# A nanobody against the ATP synthase epsilon chain

The target is the ATP synthase epsilon chain from Bacteria candidate phyla.

Target sequence: MSHAKGQRFRFMGKLHFQLVTPEKMVLDEDLDSLSCPTSLGQITILPGHVPLVANLVPGELIARSGKDERNLSVSGGFVEIRPNDQIVVLADEAEHYYEIDIQKAEEAKKRAQKAMDEAKMYSEEYAAAAAALEKSLIRLNIARKHAHRKSPITGEGVLSE

Starting nanobody, numbered sequentially along the chain: EVQLVESGGGLVQPGGSLTLSCAASGFTVGDYPMAWYRQAPGKKRELVAGIGYSGFPFYMDSVKGRFTISRDNAKNSVYLQMNSLRAEDTAVYYCARIPFGDVSGPGAQISWGQGTLVTVSS

The predicted pose of the binder on its target:
């Protein structure tokens, strides 16, 4: 498989990225850059980044290669950057923006808001509801922000109504 | 052939401790991120703790301060020390090898062990 001398192409600077959930490998691609939501903040990783391990927090993961941009909602996990520009992101859940079910996310938002309104402040119930609300808002924000791009999968026009 | 064999599960009272072990074969544990997941009845499998190929540990908030993941490269094994156990820690615990680097085919997915049952009962 490996050609004897791939050194020339290595100097052109690509990230070797894998996004993994318990169910499947969601992405396995070479990238120009990766932007991850981490406990250290939203970080952008370029080729040549030092090794790093950080917690992944709920938010938007952005993978770029050329003019292509992949935007995903991710939840809990971690990111590890290895030498030679190798990166793995382990996420409990990962969804492309077009896979987010807006109606279900709206319903989850309403349930979380109601639970917060009914819960005693500073209770465990309040904290759980607040976390659920935050997750729903992140998913909705990502889906809505990219809604004008239209799903490359459906083929159905908005005009089918 | 990649194999992960968990052991050390059992029945324990709240506040108790258990050490889970994961013996690996077919690969070197130091070359991959390794993790412990758990699955309670009727729930999705969830990440508990991980250890990067560099040896740096990572914990989910629900177990931080109570659980410790470690690795012994000489024994090709990963451990999860669980202290101050609570009823909500009751689950089947799975050792996992996370894909990393130049893997393809079956190695491009998480490799799972068979699991070991931990029951915390008052």
């Amino acid at each position: 498989m490996s050609h004897a001398k791939g050194q020339r192409f290595r100097f052109m600077g690509k990230l070797h990225f894998q996004l993994v959930t318990p169910e499947k490998m969601v992405l396995d691609e070479d990238l120009d850059s990766l932007s991850c939501p981490t406990s250290l903040g939203q970080i952008t990783i370029l080729p040549g980044h030092v090794p790093l391990v950080a917690n992944l927090v709920p938010g938007e993961l952005i993978a770029r290669s050329g003019k292509d941009e992949r935007n995903l909602s991710v939840s809990g996990g971690f990111v590890e950057i290895r030498p030679n520009d190798q990166i793995v992101v382990l996420a409990d859940e990962a969804e492309h923006y077009y896979e987010i079910d807006i109606q279900k996310a709206e319903e989850a938002k309403k349930r979380a808001q109601k639970a917060m309104d009914e819960a005693k402040m500073y209770s465990e119930e309040y904290a759980a509801a607040a976390a659920a609300l935050e997750k729903s808002l992140i998913r909705l924000n990502i889906a809505r922000k990219h809604a004008h791009r239209k799903s490359p999968i459906t083929g159905e026009g908005v005009l089918s109504e | 052939e990649v194999q992960l064999v968990e052991s050390g599960g059992g029945l324990v009272q709240p506040g108790g401790s258990l050490t889970l072990s994961c013996a690996a074969s077919g690969f070197t544990v130091g070359d991959y991120p390794m993790a412990w997941y758990r699955q309670a009845p009727g729930k999705k499998r969830e990440l508990v703790a991980g250890i990067g190929y560099s040896g740096f540990p990572f914990y989910m908030d629900s177990v931080k301060g109570r659980f410790t993941i470690s690795r012994d490269n000489a024994k090709n094994s990963v451990y999860l020390q669980m202290n101050s156990l609570r009823a909500e820690d009751t689950a089947v615990y799975y050792c996992a090898r996370i894909p990393f680097g130049d893997v393809s085919g079956p190695g491009a997915q998480i490799s799972w062990g068979q699991g070991t049952l931990v029951t915390v009962s008052s």

Every structure and outcome here reflects a computed view of the interface, not a laboratory measurement.

## The CDR3 loop

Trial 1 changes F to K at position 100 of the binder, where the ring rests against target R82, Q86, I87 and V88. After this replacement, the binder is predicted to bind more loosely than its parent, the best design so far. The variant has no dependable pose. Lysine probably suffers both from losing the ring's packing and from bringing a positive charge toward target R82.

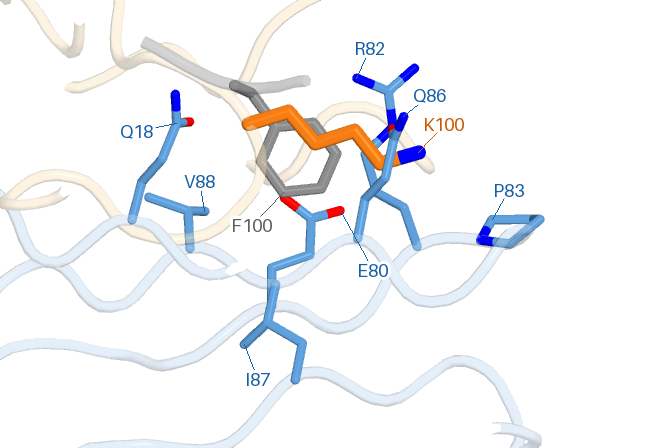
F to K at position 100, laid onto the parent's pose, with the old side chain gray, the new one orange and target residues, including R82, Q86 and V88, blue. The close-ups each come from a single predicted structure, whose polar contacts are dashed; only those that persist from model to model count as bonds in the text.

Trial 2 changes the same ring, F to H at position 100. The takeaway is that predicted binding deteriorates. Again the binder cannot be placed reliably. Histidine is aromatic, but may be too small and polar for this patch.

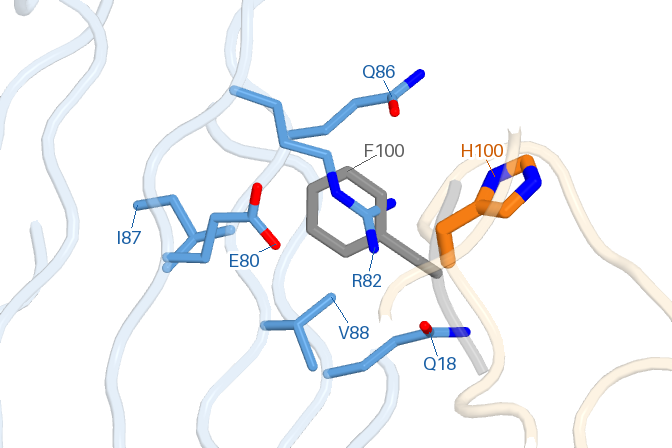
F to H at position 100, with target R82, Q86, I87 and V88.

Trial 3 changes P to L at position 99, which lies against target V20 and M25. Swapped into the parent, leucine is expected to impair binding. No trustworthy pose emerges. Since leucine is nonpolar too, proline's compact shape or its restraint on the loop may be what matters.

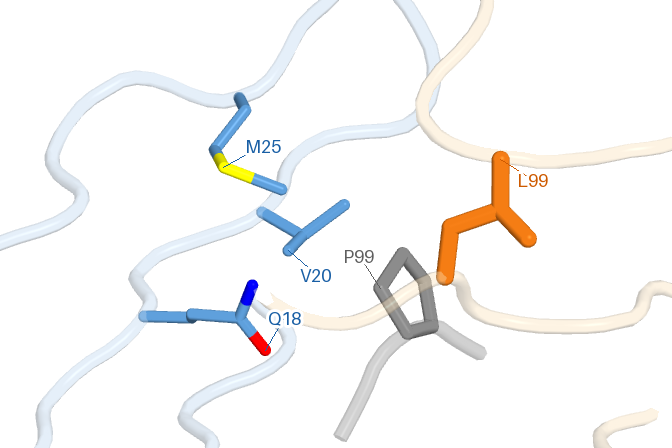
P to L at position 99, with target Q18, V20 and M25.

## The CDR2 loop

Trial 4 changes F to T at position 56, whose ring contacts target V53. The computed result is much tighter binding, and this variant becomes the parent. Threonine touches the same valine, so the contacts alone do not explain the gain. A short, branched side chain may simply fit more comfortably.

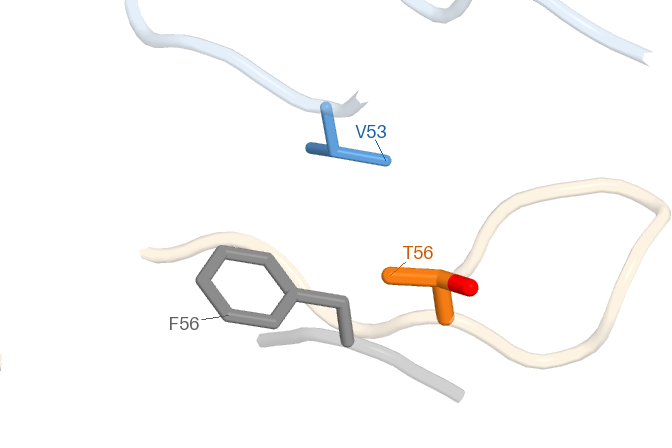
F to T at position 56, with target V53.

Trial 5 changes Y to E at position 53. The binder's tyrosine leans on target R82, and its backbone hydrogen-bonds to target E80. With glutamate in place, the modelled binder underperforms the parent. It keeps both contacts and adds a salt bridge to R82. That charge pair perhaps fails to repay the loss of the ring and the cost of stripping water from glutamate.

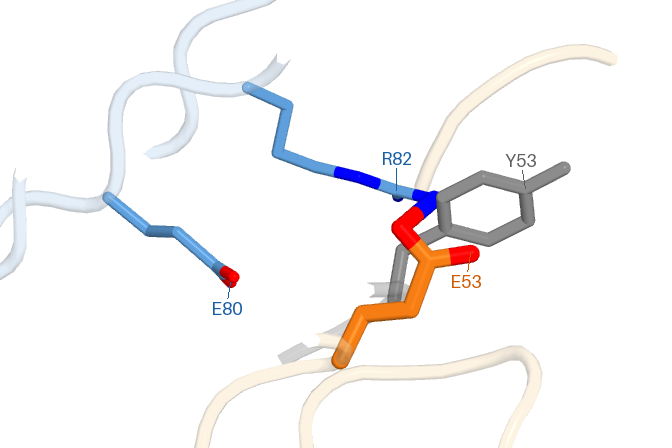
Y to E at position 53, with target E80 and R82.

Trial 6 changes T to E at position 56, the contact with target V53. After this replacement, the binder is expected to hold more loosely. Glutamate finds no lasting partner, binder P99 loses target V20, and binder E46 comes near the like-charged target D92. A long, charged side chain seems a poor neighbour for valine.

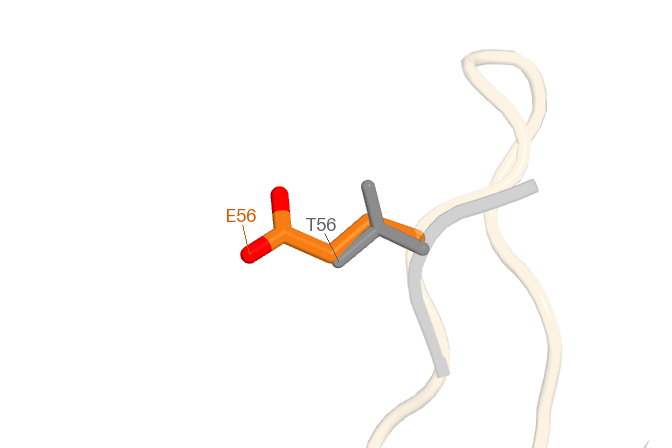
T to E at position 56, with the parent laid onto the new pose and no target residue near enough to draw.

Trial 7 changes G to L at position 52, which only grazes target E80. Here, predicted binding deteriorates. Leucine reaches target V53, F78 and E80, but binder Y37 loses target L90, binder T56 loses target V53, and binder E46 approaches target D92. The added bulk appears to gain local contacts by shifting the rest of the interface.

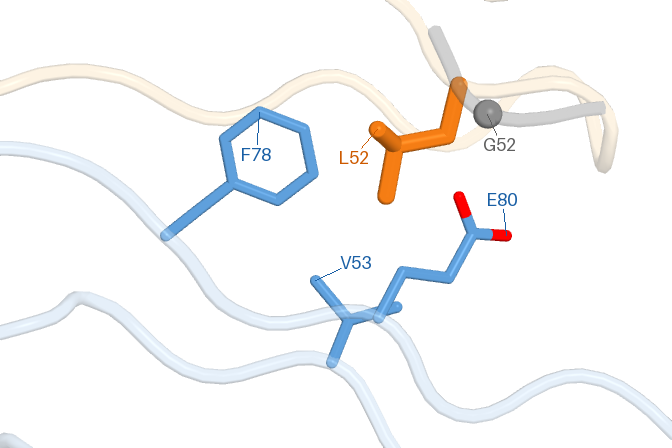
G to L at position 52, with target V53, F78 and E80.

## CDR3 and CDR2 against the target's strands

Trial 8 changes I to F at position 98, which sits against target V20 and L90. Introduced into the parent, phenylalanine severely impairs predicted binding. The pose becomes uncertain, possibly because a rigid ring cannot fit the space that isoleucine fills.

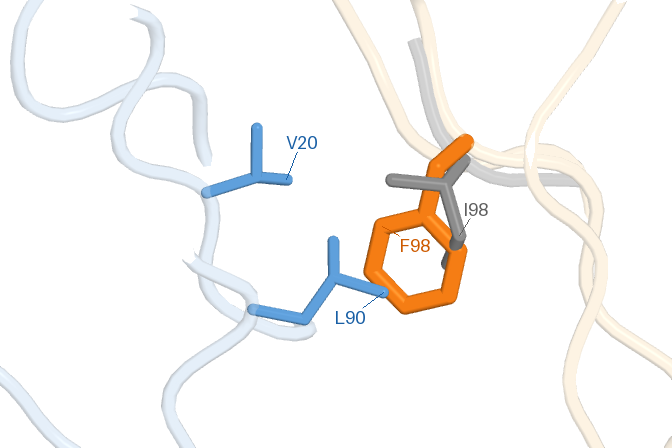
I to F at position 98, with target V20 and L90.

Trial 9 changes F to E at position 100, which in this parent contacts target R82 and Q86. The calculation gives weaker binding. Glutamate merely brushes target K5 and Q18 and forms no salt bridge with R82. Binder P106 and G107 gain contacts with target D28 and M25, respectively, while binder Y37 loses target L90. Both charges have now fared poorly here, suggesting that the site rewards nonpolar packing.

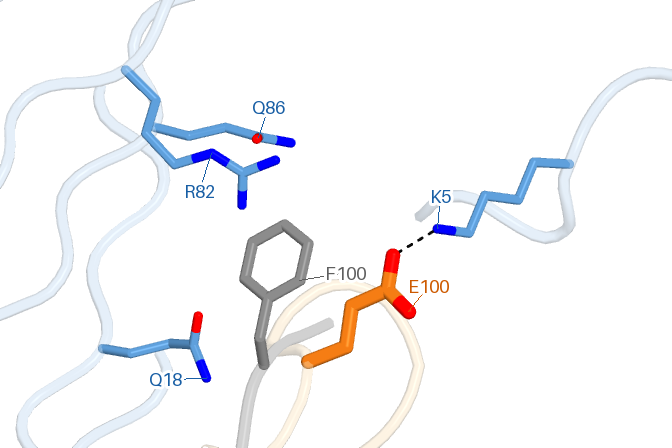
F to E at position 100, with target K5, Q18, R82 and Q86.

Trial 10 changes G to Y at position 52, in light contact with target E80. With tyrosine in place, the binder is predicted to fall far short of the parent. It has no reliable pose, consistent with worse crowding than leucine causes.

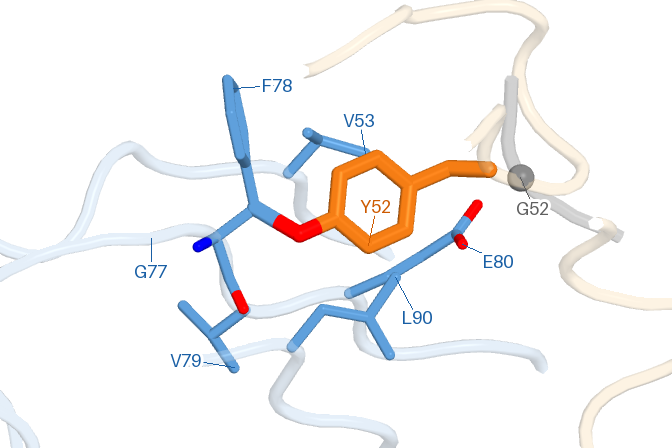
G to Y at position 52, with target residues including V53, F78 and E80.

Trial 11 changes F to Y at position 100, against target R82 and Q86. After this replacement, the modelled binder binds far more loosely. Tyrosine retains both contacts and adds a hydrogen bond to R82, so the contacts leave this large loss unexplained.

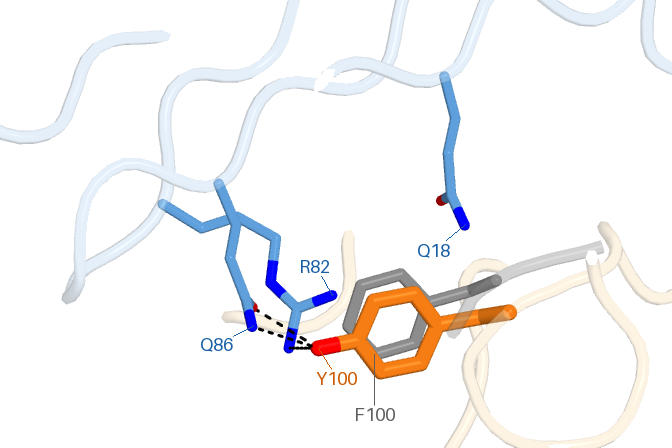
F to Y at position 100, with target Q18, R82 and Q86.

## Around target F78 and E80

Trial 12 changes P to A at position 33 in CDR1, which has no consistent target contact in this parent. The upshot is that predicted binding improves, and the variant becomes the parent. Alanine lightly touches target F78, E80 and R82, while binder K44 loses its salt bridge to target E93. These contacts hardly account for the gain, though removing proline may let the loop settle.

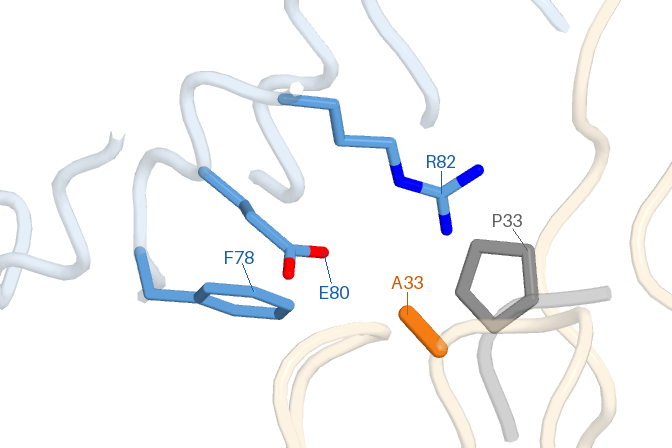
P to A at position 33, with target F78, E80 and R82.

Trial 13 changes F to H at position 58 in CDR2, where the ring meets target V53 and F78. Swapped into the parent, histidine is predicted to impair binding sharply. No dependable pose remains. These nonpolar partners probably need a more hydrophobic ring.

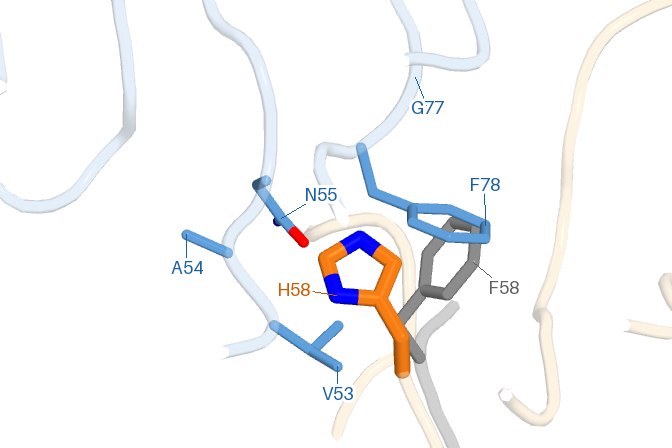
F to H at position 58, with target V53, N55, G77 and F78.

Trial 14 changes G to A at position 52, which still just reaches target E80. Computed binding is tighter, and the replacement is carried forward. Alanine nestles against E80, although binder M60 loses target G76 and binder E46 nears target D92. Read alongside leucine and tyrosine, this suggests room for a methyl group and little more.

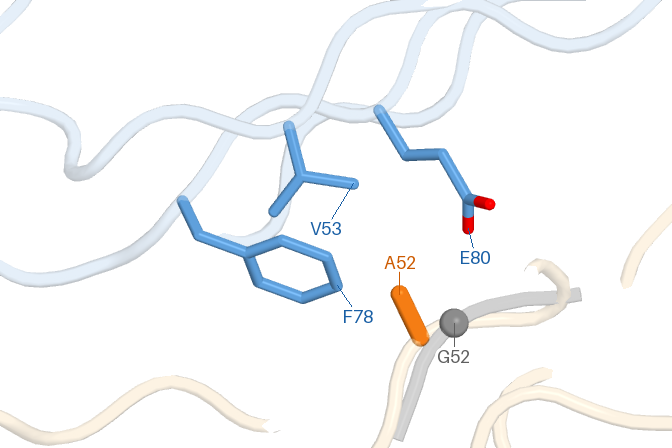
G to A at position 52, with target V53, F78 and E80.

## Around target R82 and E80

Trial 15 changes F to Y at position 100 in a parent that now carries A33 and A52, where the ring contacts target Q18, R82, Q86 and V88. With tyrosine in place, the binder appears to match the parent in predicted binding. Tyrosine keeps only R82, while binder R45 gains target P22. The contrast with trial 11 suggests that a replacement's cost depends on the surrounding design.

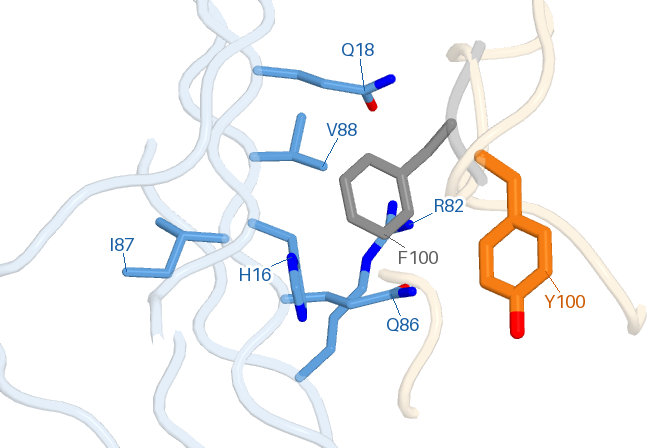
F to Y at position 100, with target Q18, R82, Q86 and V88.

Trial 16 changes F to M at position 100, starting from those same ring contacts. After this replacement, the binder is expected to bind about as before, so the parent keeps F100. Methionine only skims target Q18 and R82. Binder R45 gains target P22, and binder A52 loses target E80. An uncharged, flexible side chain seems tolerable here, perhaps helped by the contact gained elsewhere.

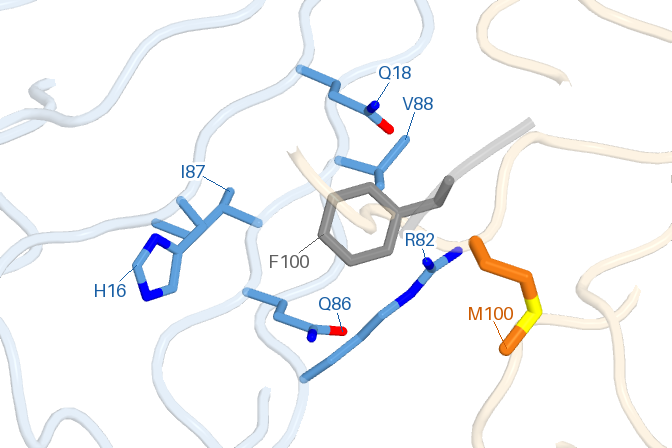
F to M at position 100, with target Q18, R82, Q86 and V88.

Trial 17 changes A to Y at position 52, where alanine rests on target E80. The takeaway is that predicted binding deteriorates greatly. As in trial 10, the binder cannot be placed with confidence, which again points to limited space.

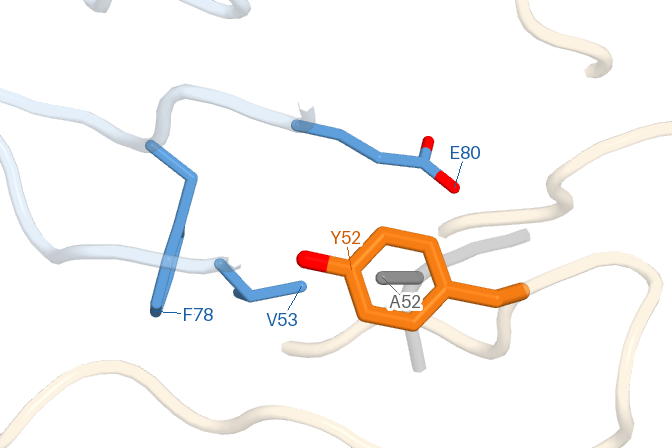
A to Y at position 52, with target V53, F78 and E80.

## The whole interface

The best design comes from trial 14 and combines P to A at position 33, G to A at position 52 and F to T at position 56. Its interface is modelled with confidence, and its predicted binding is far better than that of the starting nanobody.

Final sequence: EVQLVESGGGLVQPGGSLTLSCAASGFTVGDYAMAWYRQAPGKKRELVAGIAYSGTPFYMDSVKGRFTISRDNAKNSVYLQMNSLRAEDTAVYYCARIPFGDVSGPGAQISWGQGTLVTVSS

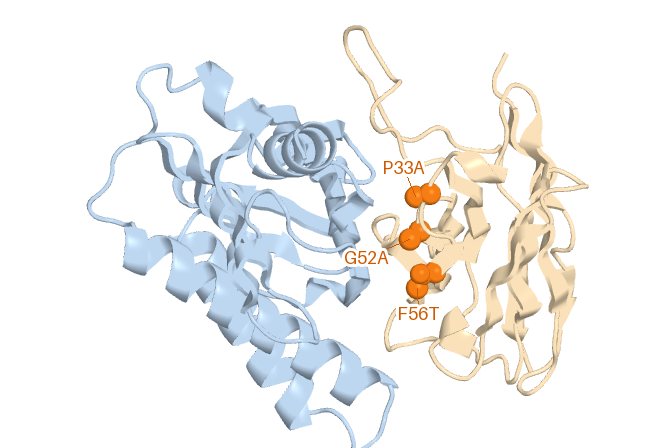
The final complex, with the target pale blue, the binder pale orange and the side chains that differ from the start as orange spheres.

The predictions favor a binder that covers the target's strands with well-fitted nonpolar side chains. Binder F58 supplies a hydrophobic ring for target F78, I98 a branched chain for target L90, and P99 a compact ring for target M25. Binder Y53 lies against target R82, while backbone hydrogen bonds tie CDR2 to target E80 and N55. Framework residues Y37, L47 and W112 add packing, though no trial tests them.

Small residues are favored elsewhere on the binder: alanine at positions 33 and 52, and threonine at 56. At position 100, phenylalanine is the most consistent choice, with tyrosine and methionine matching it in the final design. The predictions argue against bulk at 52, phenylalanine at 56 or 98, leucine at 99, histidine at 58 or 100, glutamate at 53 or 56, and either charge at 100. An added salt bridge or hydrogen bond does not by itself improve predicted binding to this target, where fit appears to matter more.